Designing a minibinder against holo-[acyl-carrier-protein] synthase

An arginine on a helix, flanked by other basic residues and by hydrophobic side chains, marked this site on holo-[acyl-carrier-protein] synthase from Deltaproteobacteria bacterium ADurb.BinA179. All structures and binding outcomes here were computed, not measured in a laboratory.

The target sequence: MIIGVGIDIVDAGRISALLNKHGERFQQRVFTREEILYCRRMRDPSLHFSARFAAKEAAAKALGTGFSKGIRFIDIEVSHTGGTPKILFHNRARRIADDLGVSTAHVSISHEHLMAVAIVILEKIP

The starting binder, of 65 residues: MKEYESEIVVEGETFTLKSKDGVVWVEAPDGSIVWREDIPDVDPEEFEILKFLQPRTIKNLLDLR

The predicted pose of the binder on its target:
């Protein structure tokens, strides 16, 4: 049973500007250590950071909260263990997902030119 | 005691980003608090990053309502 859907689209140029101006301070505000390590080894790091930003926003919308109720950007992590993106909820975001009965979170990411889009589907499996 | 305050515009409406004593929050035009986070040791650079992030975060919160 689908219990939440979120979509978000991000201008990668805005993310790139933050990366250029603030570097690690911006990265550490928004991304987990594992996300930073993954994105930094990619050929175009700013595109991968932008995709994760979109995915975090999409996941927060799918929870029905956005980044409210104590949910931080770092509480929603995009993992690439196994070669496909996966959503991990931590701390307050995890508690909210558990209260909703989320058993699986699906994420799909696409990009074209300077835009990244992500969709997140939260599923409850009986 | 370092305090920061700046206006942010979200879809034509003026919100206020504020920082005091390790707490950062956004006030709507009616004075209600629409976002807050505990962030110890906020400095001018951290505040500028938040000022850049918050208009989008607030827009997304408003879109859910």
């Amino acid at each position: 049973m689908i219990i939440g859907v979120g979509i978000d689209i991000v201008d990668a140029g805005r993310i790139s500007a933050l990366l250029n101006k603030h570097g690690e301070r911006f990265q550490q505000r928004v991304f987990t250590r594992e996300e930073i390590l993954y994105c930094r080894r990619m050929r175009d790091p700013s595109l991968h950071f932008s995709a994760r930003f979109a995915a975090k926003e999409a996941a927060a919308k799918a929870l029905g909260t956005g980044f409210s109720k104590g949910i931080r950007f770092i509480d929603i992590e995009v993992s690439h263990t196994g070669g496909t993106p996966k959503i991990l909820f931590h701390n307050r975001a995890r508690r909210i997902a558990d209260d909703l009965g989320v058993s699986t979170a699906h994420v799909s990411i696409s990009h074209e030119h300077l835009m990244a889009v992500a969709i997140v589907i939260l599923e409850k499996i009986p | 005691m370092k305090e920061y305050e700046s206006e942010i515009v979200v879809e034509g409406e003026t919100f206020t980003l504020k920082s005091k004593d390790g707490v950062v929050w956004v006030e709507a035009p009616d004075g209600s608090i629409v976002w807050r986070e505990d962030i110890p040791d906020v400095d001018p650079e951290e505040f500028e990053i938040l000022k850049f992030l918050q208009p989008r975060t607030i827009k997304n919160l408003l879109d859910l309502r």

That arginine was the target's R29, and the binder faced it with a helix, a loop and a strand. Each round changed the binder and compared the result with the incumbent, the best design so far.

In the first round, E37W with L50M was predicted to make binding far weaker. The binder's strand residue E37 had formed a salt bridge with the target's R29. Tryptophan rested against the target's R29, R72 and F73 but offered no charge, while methionine on the helix kept leucine's contact with R29. The lost charge pair was a plausible cause, though the changes were not separated.

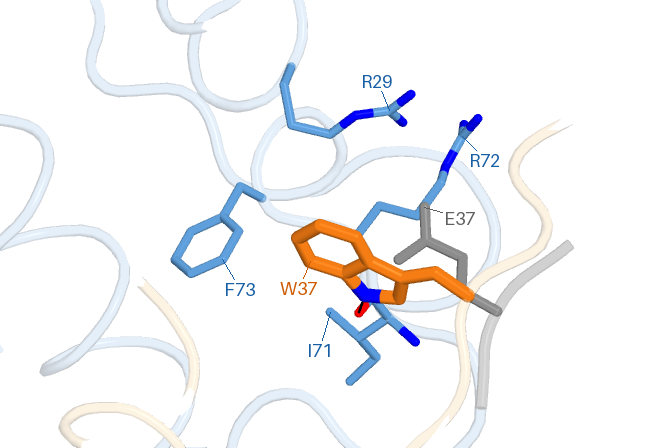
E37W near the target's R29, R72 and F73, with the old side chain gray, the new one orange and target residues blue. The close-ups each come from a single predicted structure, whose polar contacts are dashed; some don't hold up in repeat predictions, and the text doesn't count them.

Next came N60R, and predicted binding deteriorated. On the binder's helix, N60 had hydrogen-bonded to the target's E57 and K61. Arginine paired with E57 but brought a positive charge close to K61, and that repulsion may have outweighed the new salt bridge.

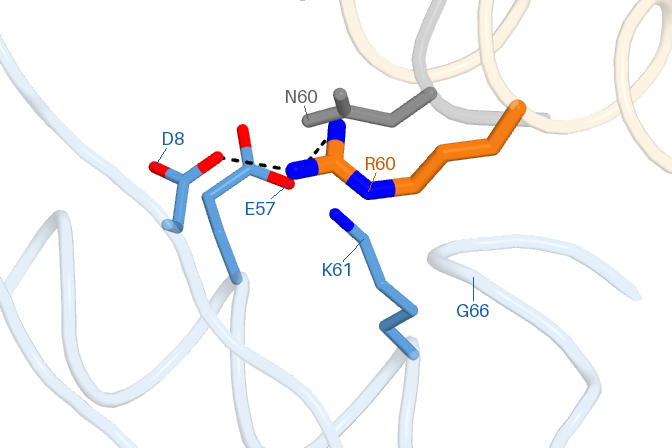
N60R beside the target's E57, K61 and G66.

With I39V, the binder was expected to hold the target more loosely. Its loop isoleucine had lain against the target's R29, whereas valine, one carbon shorter, only grazed it. The loss suggested that packing along the arginine mattered as well as pairing with its charge.

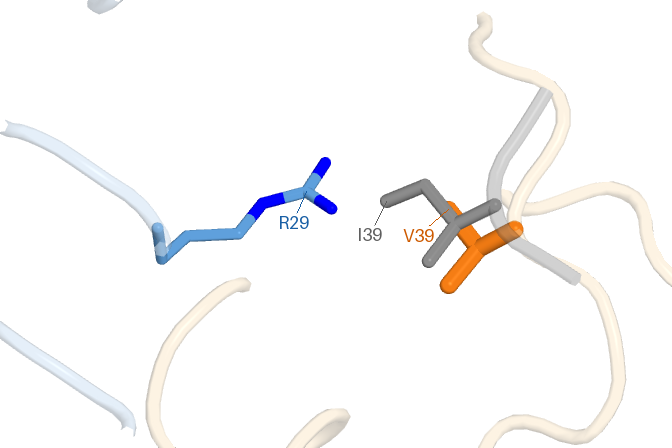
I39V beside the target's R29.

L53Q with N60S left a weaker binder in the model. The binder's helical L53 had nestled against the target's V30 and F53, but glutamine met only F73. Serine kept a hydrogen bond to the target's E57 and lost the one to K61. Either polar carbonyl and amide groups in a greasy patch or the missing bond could have been responsible.

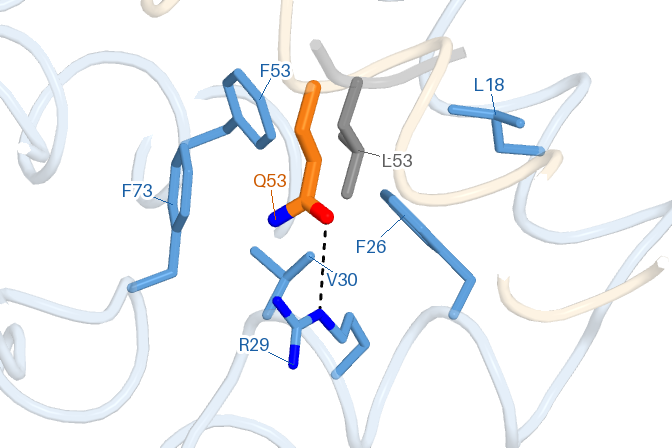
L53Q among the target's F26, V30, F53 and F73.

Swapping in D43H gave about equally good predicted binding, and the incumbent stayed. The binder's loop aspartate had formed a salt bridge with the target's R25, which histidine simply leaned against. That bridge seemed dispensable, perhaps because the binder's E45 and E46 also paired with R25.

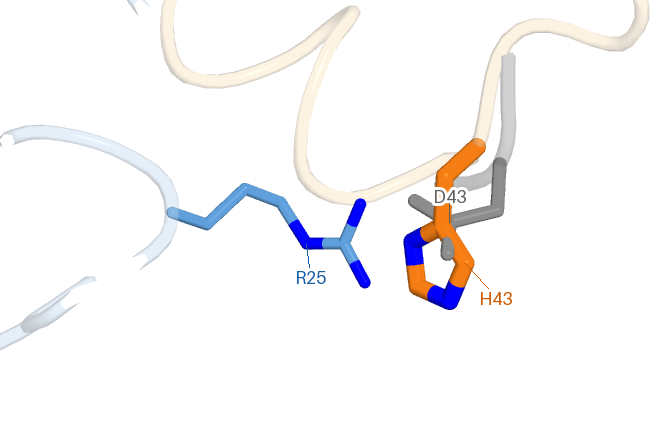
D43H beside the target's R25.

Changed by E45L and I49R, the binder was predicted to bind far less strongly, and could not be placed reliably. On its helix, E45 had made polar contacts with the target's H22 and R25, while I49 had sat among H22, R25, F26 and R29. Removing an acid and adding a cation probably suited this basic patch poorly.

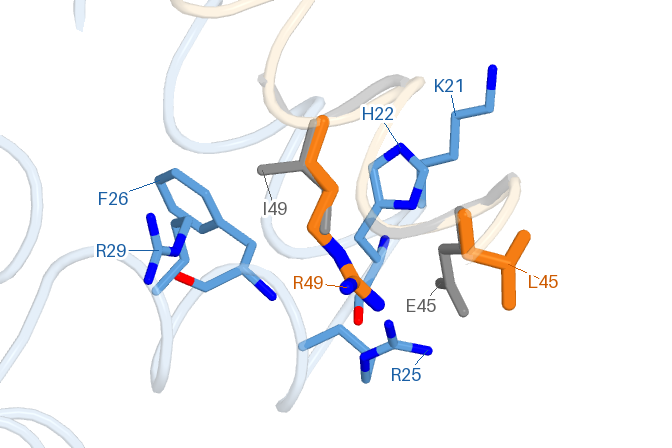
I49R and E45L, laid onto the earlier pose, near the target's H22, R25, F26 and R29.

For E45D with E46K, computed binding declined. The shorter aspartate kept the hydrogen bond to the target's H22 but lost the salt bridge to R25. The binder's E46 had paired with the target's R25 and R29, whereas lysine set a like charge beside R25. Both changes plausibly spoiled the charge match.

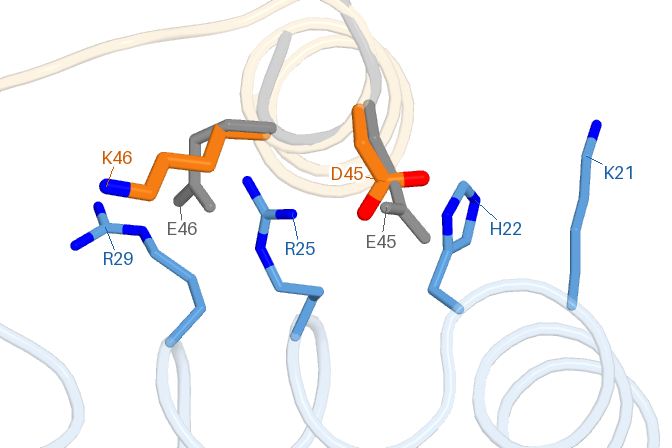
E45D and E46K near the target's H22, R25 and R29.

Once L64F was introduced, the modelled binder bound more loosely. Near the end of its helix, leucine had fitted against the target's K61 and T65. Phenylalanine touched the target's G64 instead, and the binder's L61 lost contact with the target's G66, suggesting that the bulkier ring fitted this loop less well.

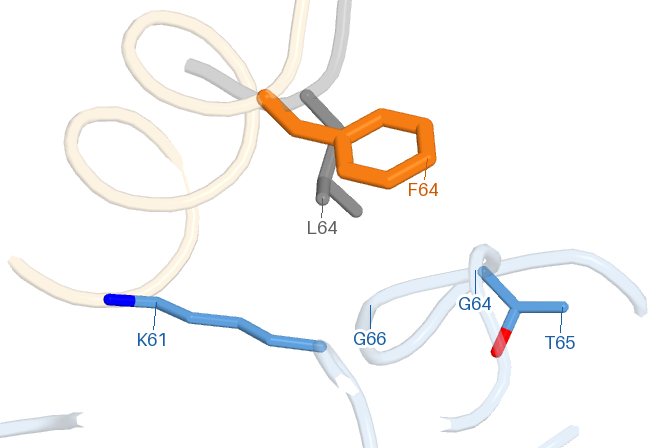
L64F near the target's K61, G64, T65 and G66.

F15Y left a stronger predicted binder and became the incumbent. Neither ring at this strand position made lasting contact with the target. Elsewhere, the binder's E48 met the target's H22 and its D63 paired with the target's K61, but both contacts had also appeared in weaker variants, so they did not explain the gain.

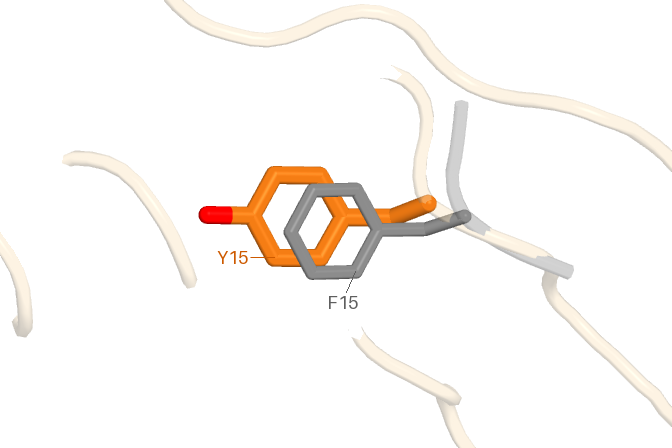
F15Y, with no target residue near enough to draw.

Swapping in I39V and E48L gave a far weaker predicted binder, whose position on the target was uncertain. The binder's helical E48 had touched the target's H22, near K21, where leucine could offer no charge. I39V alone had already cost something, so the two changes may have compounded each other.

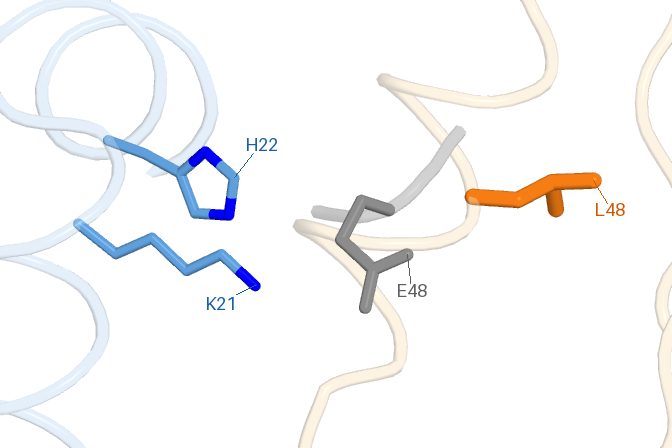
E48L, laid onto the earlier pose, near the target's K21 and H22.

With E37K and N60D, the binder was expected to bind far less strongly, and no dependable complex emerged. Lysine reversed the charge that had paired with the target's R29. Aspartate replaced a neutral amide that had hydrogen-bonded to the backbone of the target's E57, with the acidic D8 nearby. Repulsion was plausible at either position.

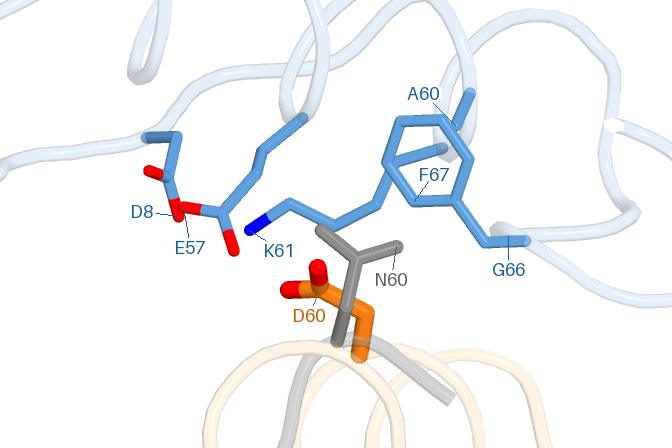
N60D, laid onto the earlier pose, near the target's D8, E57 and K61.

Under E37P, predicted binding deteriorated sharply. Proline kept neither the salt bridge to the target's R29 nor the contact with R72, and the binder's I49 also came away from R29. This single change supported a role for the acid, although proline, lacking a backbone hydrogen-bond donor, may also have disturbed the strand.

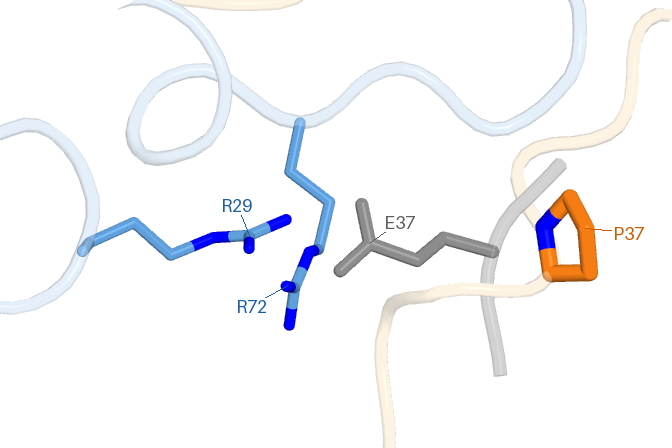
E37P near the target's R29 and R72.

Once D41N was made, the binder was computed to bind more tightly, and this design, which retained F15Y, became the incumbent. Neither the acid nor the amide in this loop engaged the target consistently, and the binder's E48 lost its contact with the target's H22. The contacts left the improvement unexplained.

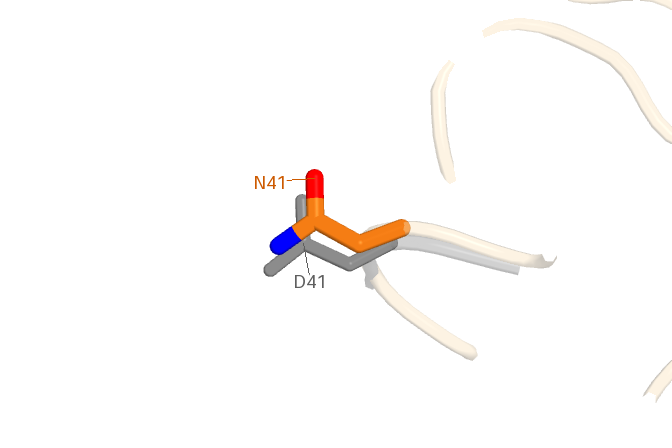
D41N, with no target residue near enough to draw.

L53I left a roughly equal binder by prediction and was not kept. Leucine had touched the target's R29, V30, F53 and F73, and isoleucine exchanged F53 for F26 while keeping the rest. The patch apparently accepted either shape of hydrophobic side chain.

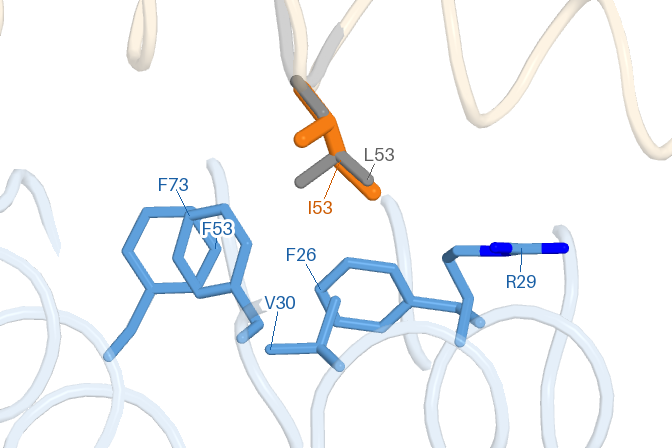
L53I among the target's F26, R29, V30, F53 and F73.

Swapping in E45Q and F52Y weakened predicted binding. Glutamine traded the salt bridge with the target's R25 for a hydrogen bond and lost H22. The binder's helical F52 had sat against the target's R14, I15, L18 and F53, of which tyrosine kept only L18. Its hydroxyl may have been unwelcome there, but the lost charge could also have contributed.

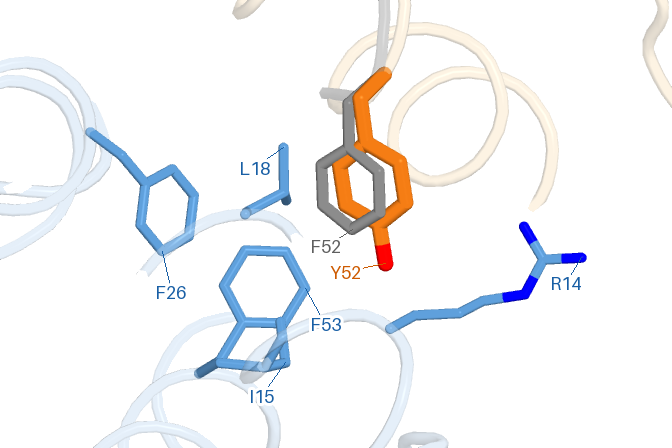
F52Y among the target's R14, I15, L18 and F53.

Changed by F52L alone, the binder was predicted to bind less strongly. Leucine touched the target's L18 and made a backbone hydrogen bond with R14, but no longer reached I15 or F53. The binder's R56 also lost packing against the target's F53 and E57. The pocket appeared best filled by an unsubstituted aromatic ring.

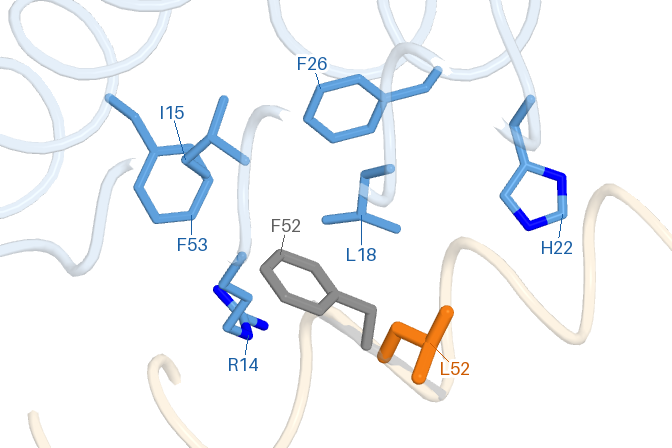
F52L among the target's R14, I15, L18 and F53.

With P55S and D63E, predicted binding improved, and both were carried forward. Neither proline nor serine at binder position 55 held on to the target, though removing a proline may have eased the helix. Glutamate, like aspartate, paired with the target's K61 while lying near the like-charged D8. Elsewhere, the binder's E48 gained a salt bridge to the target's K21. Neither change could be credited alone.

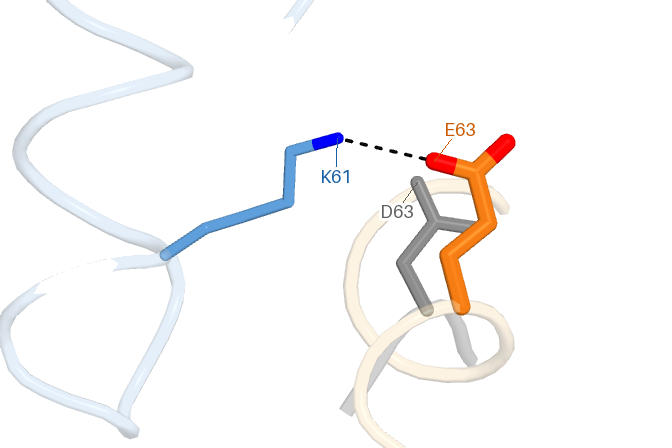
D63E beside the target's K61.

The best design overall carried F15Y, D41N, P55S and D63E. It had a confidently modelled interface and was predicted to bind far better than the start.

Its sequence: MKEYESEIVVEGETYTLKSKDGVVWVEAPDGSIVWREDIPNVDPEEFEILKFLQSRTIKNLLELR

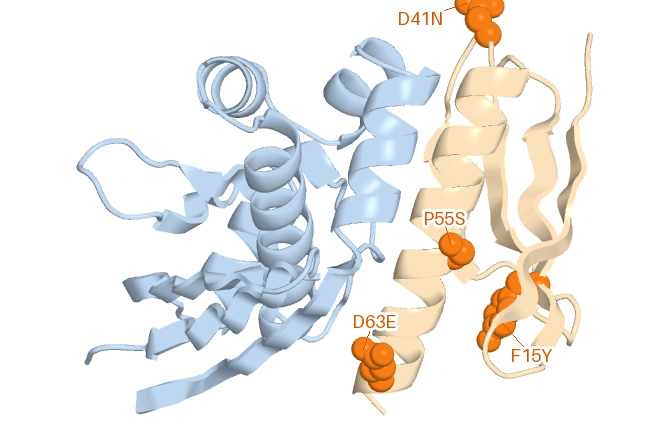
The final complex, with the target pale blue, the binder pale orange and side chains differing from the start as orange spheres.

For this target, the predictions favored acids facing the basic helix: binder E37 and E46 toward the target's R29, and E45 and E46 toward R25, with D43 more expendable. They favored hydrophobic packing alongside, with isoleucine at binder position 39, phenylalanine at 52, and leucine or isoleucine at 53. The binder's I49 and E48 also appeared worth keeping, though each was changed only in a pair.

Farther along the helix, the favored design paired binder R56, never varied, with the target's D8 and E57. It placed a neutral asparagine at 60 between the target's E57 and K61, an acid at 63 toward K61, and leucine at 64. The predictions disfavored new positive charges near the target's R25, R29 or K61, proline at binder position 37, smaller side chains at 39 or 52, and a bulky ring at 64. Positions without direct target contact were also worth exploring, since changes at 15 and 41 each improved predicted binding.